# Designing a minibinder against an MntA family antitoxin

The starting design is a 92-residue helical minibinder whose three helices all touch the target, a type VII toxin-antitoxin system MntA family adenylyltransferase antitoxin from Lysinibacillus. All structures and binding outcomes here are computed, not measured.

Target: MQRNWQKVVVEKLATAVKPAFVIVFGYYARGSAREDSDLDIAYFADKPLSSYERFLLAGEIAQACNVDIDLVDMKTVDTVFAAQIFSSGMVIDR

Starting binder: MTKKEKKLLKEFGKIDKRIDKAKEKLADEDTAFESLEEIVEDLEELQKILKVLIKAFLKELGLPKEKPEMAIEVFAYQVRELLKEVERIANQ

Helix 1 meets target Asp78, Thr79, Val80 and Ala83, while helix 2 rests on target Ala83, Phe86 and Ser87. Helix 3 covers a largely hydrophobic patch including target Phe21, Phe44, Met74 and Phe86. Every mutation is in the binder, and each variant is built on and compared with the running best.

## 1. Phe12Trp/Phe57Met

Q: Phe12 touches target Thr79, Val80 and Ala83, and Phe57 touches Ala83. What does Phe12Trp/Phe57Met do?

A: It ranks far lower, with no reliable placement on the target. Tryptophan may be too bulky here, though either mutation could be responsible.

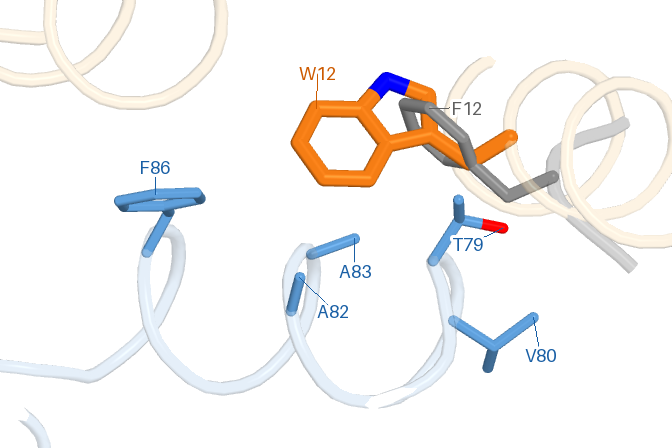
Phe12Trp beside target Thr79, Val80 and Ala83, with the old side chain gray, the new one orange and target residues blue. In every panel, a dashed line is a polar contact in that particular model; the text counts only contacts that most of the models share.

## 2. Phe75Ile/Tyr77Ala

Q: Phe75 lies against target Thr79, Ala82, Ala83 and Phe86, and Tyr77 against target Lys75. How does Phe75Ile/Tyr77Ala fare?

A: It is superior by the score and becomes the running best. Ile75 makes no lasting contact, while Ala77 touches target Phe44 and Lys75. Binder Leu50, Ile54 and Phe57 gain contacts, though Gln78 loses a hydrogen bond. Removing two rings may let the helices settle closer.

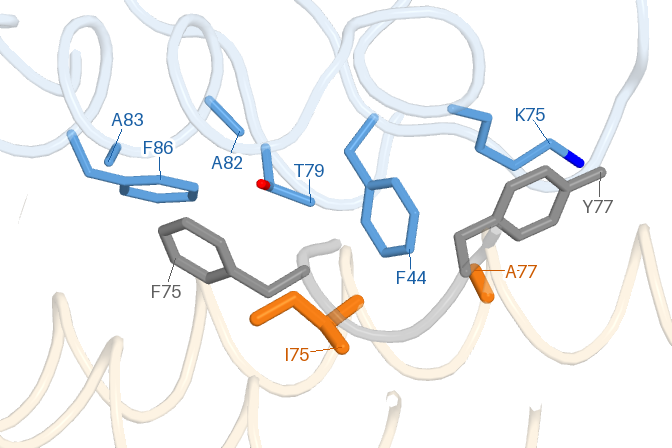
Phe75Ile/Tyr77Ala with target Phe44, Lys75, Thr79 and Phe86.

## 3. Leu63Ile/Gln78Met

Q: Leu63 touches target Ser87, and Gln78 now hydrogen-bonds to the target backbone at Met74 and Val77. What follows from Leu63Ile/Gln78Met?

A: The calculation strongly disfavors it. Ile63 still reaches Ser87, but Met78 merely rests against target Val77. Losing the amide's hydrogen bonds is the likelier cost.

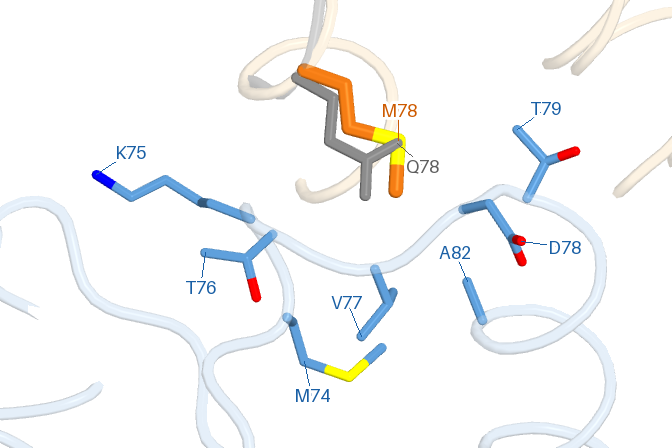
Gln78Met near target Met74, Lys75 and Val77.

## 4. Asp16Thr/Glu73Trp

Q: Asp16 hydrogen-bonds to target Thr79 and the backbone of Thr79 and Val80. Glu73 touches target Phe44 and forms a salt bridge with Arg94. What about Asp16Thr/Glu73Trp?

A: This variant is far inferior by the score, and its position is uncertain. Threonine may not reproduce aspartate's hydrogen bonds, and tryptophan cannot form the salt bridge.

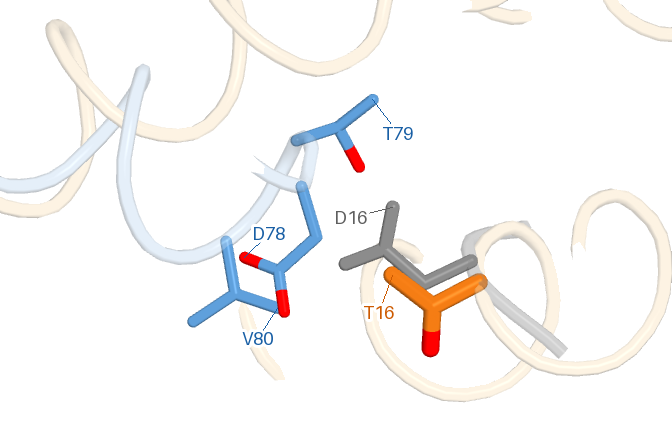
Asp16Thr, overlaid on the earlier pose, with target Asp78, Thr79 and Val80.

## 5. Asp16Phe/Leu61Phe

Q: Asp16 also sits near the like charge of target Asp78, and Leu61 touches target Ser87. How does Asp16Phe/Leu61Phe compare?

A: It ranks much lower, and no dependable complex emerges. Phe16 removes the charge but also the side-chain hydrogen bonding, and either ring could crowd the interface.

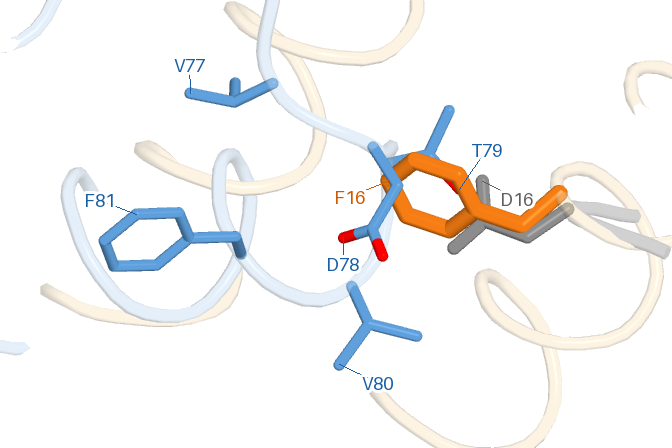
Asp16Phe, overlaid on the earlier pose, with target Asp78, Thr79 and Val80.

## 6. Asp16Pro/Met70Leu

Q: Asp16 bonds to target Thr79 and Val80, while Met70 spans target Phe21, Phe86, Val91 and Arg94. What comes of Asp16Pro/Met70Leu?

A: It is heavily disfavored by the calculation, with no trustworthy pose. Proline probably disturbs helix 1, and leucine may lack methionine's reach.

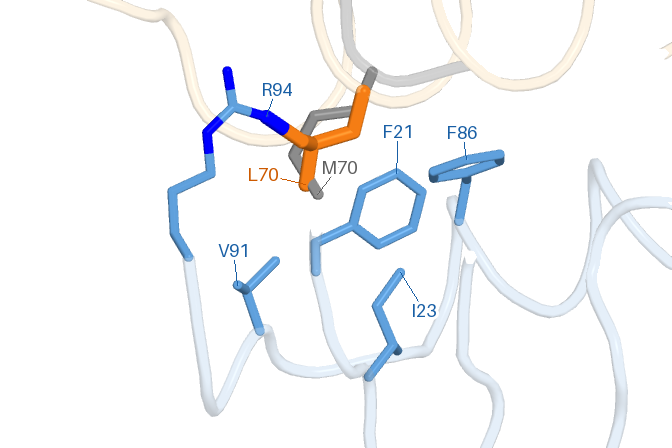
Met70Leu among target Phe21, Phe86, Val91 and Arg94.

## 7. Phe12Leu/Leu63Gln

Q: Phe12 covers target Thr79, Val80 and Ala83, and Leu63, in a loop, touches target Ser87. Where does Phe12Leu/Leu63Gln rank?

A: It ranks higher and is carried forward as the running best. Leu12 only grazes the target, while Gln63 adds a hydrogen bond to the Ser87 backbone. That bond may outweigh the lost packing, but neither mutation is tested alone.

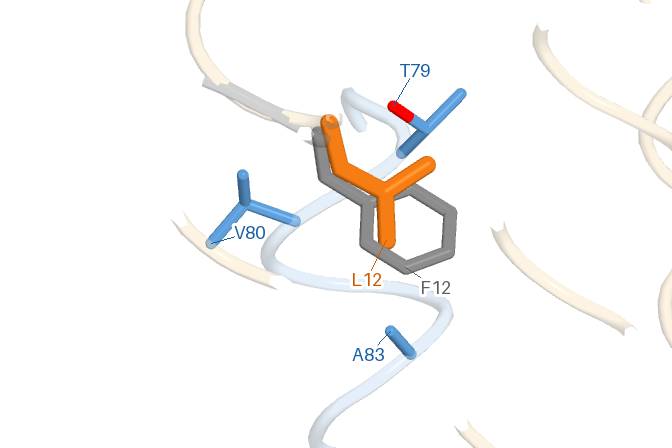
Phe12Leu beside target Thr79, Val80 and Ala83.

## 8. Glu29Gly/Thr31Val

Q: Glu29 and Thr31, in helix 2, make no persistent target contact. What is the effect of Glu29Gly/Thr31Val?

A: The score is about level, so the running best stands. The new residues also stay clear of the target, which probably explains the tie.

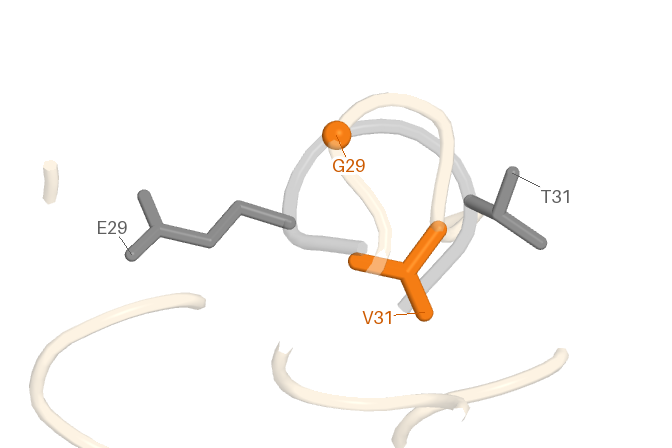
Glu29Gly/Thr31Val, with the old binder overlaid on the new pose and no target residue close enough to draw.

## 9. Leu58Tyr/Glu66Asp

Q: Leu58 sits against target Phe86 and Ser87, and Glu66 brushes target Arg94. How does Leu58Tyr/Glu66Asp do?

A: It is markedly inferior by the score. Tyr58 hydrogen-bonds to the target's Ala83 backbone and Asp66 forms a salt bridge with Arg94, but binder Leu9, Ile54 and Gln63 lose packing. The larger ring may push its neighbors off the target.

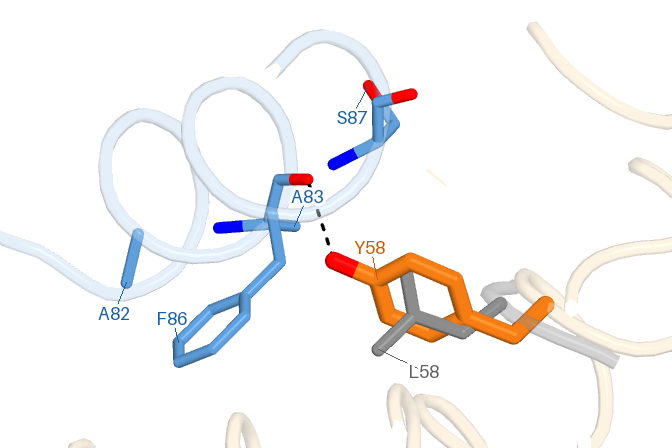
Leu58Tyr near target Ala83, Phe86 and Ser87.

## 10. Met70Leu/Ala71Gln

Q: Met70 reaches target Phe21, Phe86, Val91 and Arg94, and Ala71 also touches Phe86. What happens with Met70Leu/Ala71Gln?

A: The variant ranks far lower and cannot be placed with confidence. Met70Leu is again a suspect, but a long, polar glutamine may also fit poorly against Phe86.

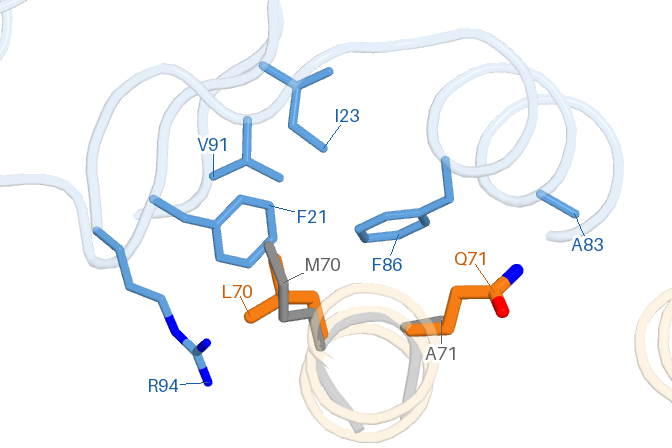
Met70Leu/Ala71Gln with target Phe21, Phe86, Val91 and Arg94.

## 11. Ile54Leu/Glu66Gln

Q: Ile54 rests on target Ala83, and Glu66 lies just within reach of target Arg94. What does Ile54Leu/Glu66Gln bring?

A: The calculation disfavors it by a wide margin. Both new residues keep the same partners, so the contacts do not explain the drop.

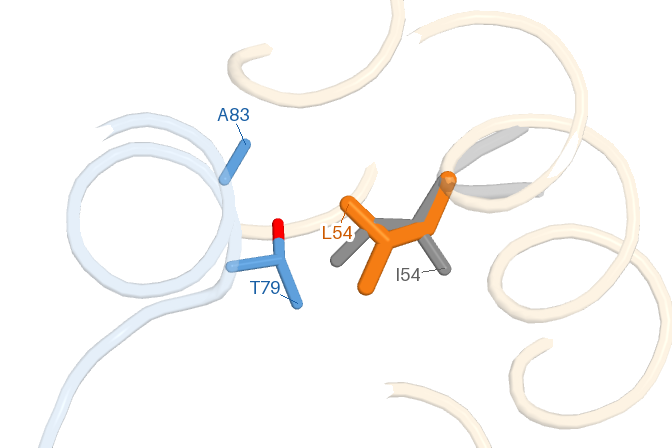
Ile54Leu near target Thr79 and Ala83.

## 12. Leu61Ala/Ala77Tyr

Q: Leu61 touches target Ser87, and Ala77 touches target Phe44 and Lys75. How does Leu61Ala/Ala77Tyr fare?

A: It ranks lower. Ala61 scarcely reaches Ser87. Tyr77 keeps alanine's partners, but binder Gln78 loses its bond to target Met74, and both Gln78 and Glu81 lose packing against target Lys75. The ring may hold this end of helix 3 away.

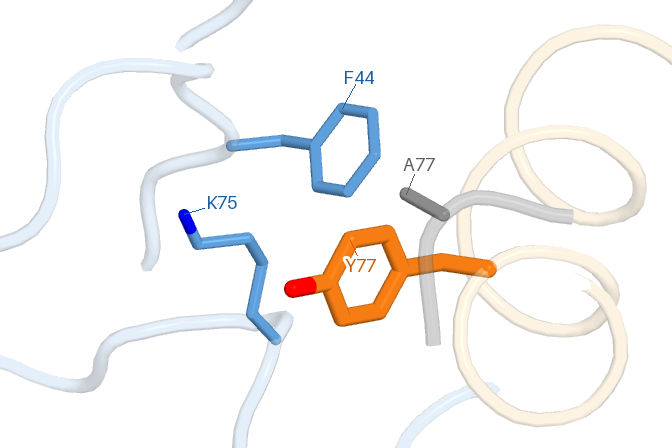
Ala77Tyr beside target Phe44 and Lys75.

## 13. Asp16Asn/Leu61Met

Q: Asp16 bonds to target Thr79 and Val80 beside Asp78, and Leu61 meets target Ser87. What about Asp16Asn/Leu61Met?

A: It ranks about equally and is not adopted. Asn16 keeps the hydrogen bonds to Thr79 but not Val80, and Met61 still touches Ser87. Relief from charge repulsion may offset the missing bond.

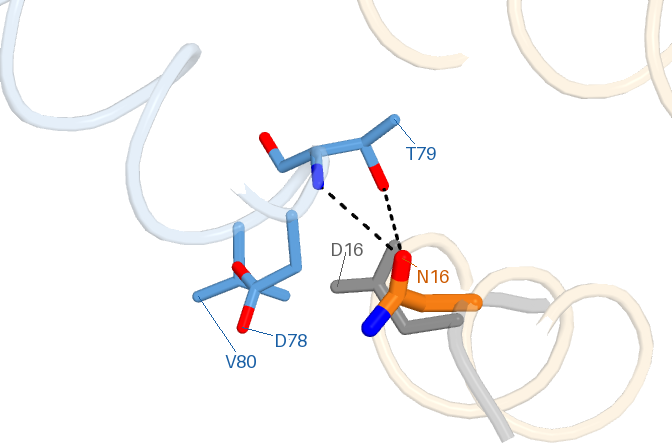
Asp16Asn with target Asp78, Thr79 and Val80.

## 14. Phe57Tyr/Val74Asp

Q: Phe57 touches target Ala83, and Val74 nestles among target Phe21, Phe44, Met74 and Phe86. What does Phe57Tyr/Val74Asp do?

A: It is far inferior by the score, with no convincing docked position. Burying a charge in that hydrophobic patch is the likely problem, though Tyr57 may contribute.

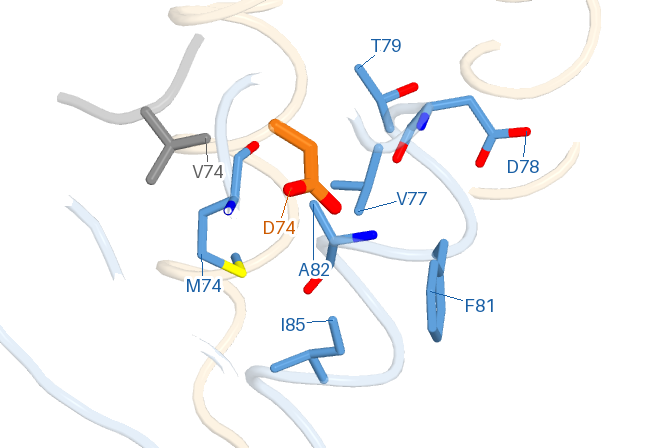
Val74Asp, overlaid on the earlier pose, near target Met74, Val77 and Ala82.

## 15. Val74Tyr/Ala77Tyr

Q: Val74 occupies the target's hydrophobic patch, and Ala77 borders target Phe44 and Lys75. How does Val74Tyr/Ala77Tyr compare?

A: It is strongly disfavored by the calculation. Tyr74 hydrogen-bonds to the target's Val77 backbone but leaves Phe21 and Phe44. Binder Gln78 and Glu81 lose the same contacts as in variant 12, suggesting that Tyr77 again displaces them.

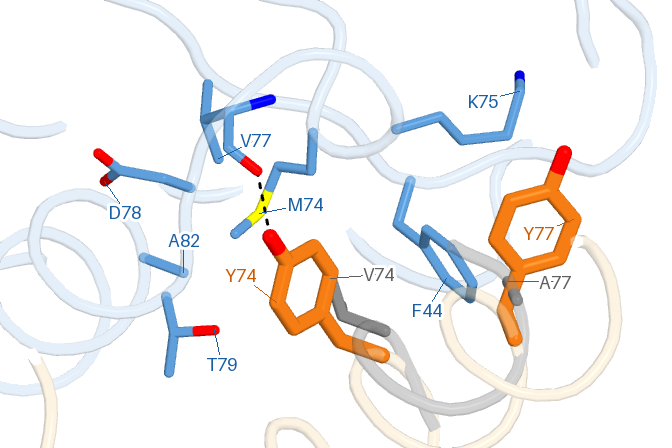
Val74Tyr/Ala77Tyr with target Phe44, Met74, Lys75 and Val77.

## 16. Phe57Trp/Ala77Val

Q: Phe57 lies on target Ala83, and Ala77 on target Phe44 and Lys75. What follows from Phe57Trp/Ala77Val?

A: It ranks much lower. Trp57 shifts to target Phe86 and Ser87, Val77 loses Phe44, and binder Leu9, Ile54 and Leu58 lose contacts. Added bulk probably upsets the fit.

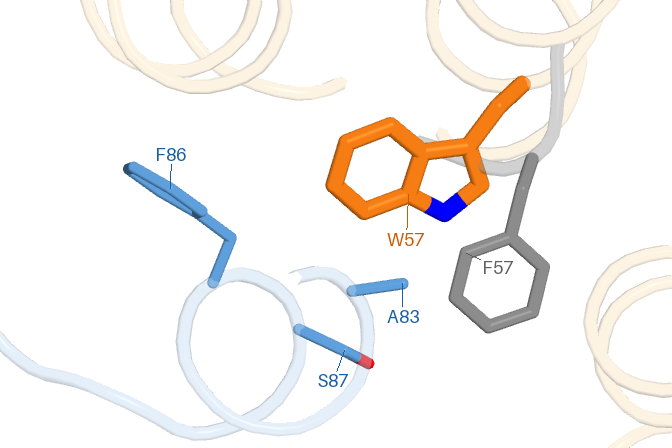
Phe57Trp near target Ala83, Phe86 and Ser87.

## 17. Leu9Val/Leu50Val

Q: Leu9 touches target Val80, and Leu50 touches target Thr79. Where does Leu9Val/Leu50Val rank?

A: The calculation has no clear preference, and the running best is retained. Both valines keep those contacts, suggesting these sites tolerate shorter hydrophobic side chains.

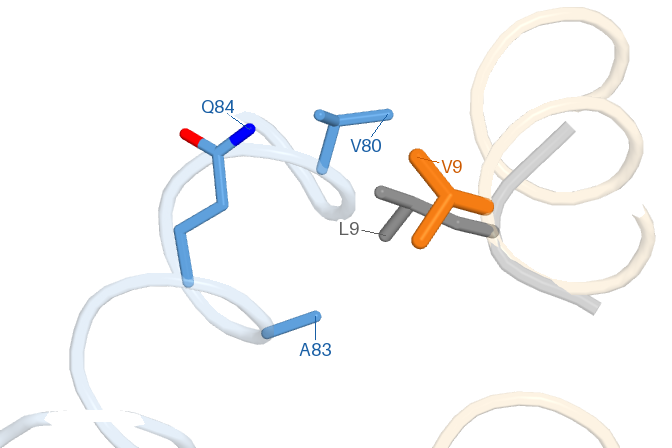
Leu9Val near target Val80, Ala83 and Gln84.

## What the target asks of a binder

The overall best is variant 7, carrying Phe12Leu/Leu63Gln/Phe75Ile/Tyr77Ala. It ranks far higher than the start, and its interface is predicted with confidence.

Final binder: MTKKEKKLLKELGKIDKRIDKAKEKLADEDTAFESLEEIVEDLEELQKILKVLIKAFLKELGQPKEKPEMAIEVIAAQVRELLKEVERIANQ

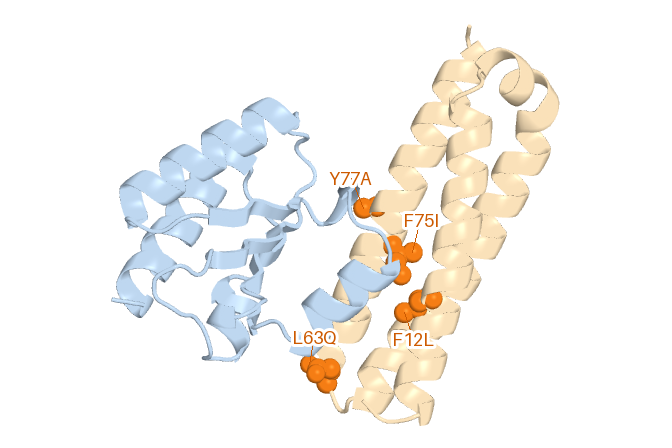
The final complex, with the target pale blue, the binder pale orange and side chains that differ from the start as orange spheres.

The predictions favor a close hydrophobic fit, although paired mutations leave individual contributions uncertain. Binder Met70, Ala71 and a compact Val74 cover the patch around target Phe21, Phe44 and Phe86. Binder Ile54, Phe57, Leu58 and Leu61 line target Ala83, Phe86 and Ser87, and a small Ala77 suits the space beside target Lys75.

Around this core, the predictions favor polar side chains that reach the target backbone: aspartate or asparagine at binder position 16, glutamine at 63 and 78, and Lys67, which bonds to target Phe86 and Gly89. Binder Glu81 adds a salt bridge with target Lys75.

The calculations argue against larger rings at binder positions 12, 57, 58, 74 and 77, a charge at 74, leucine at 70, and losing the hydrogen bonds at 16 or 78.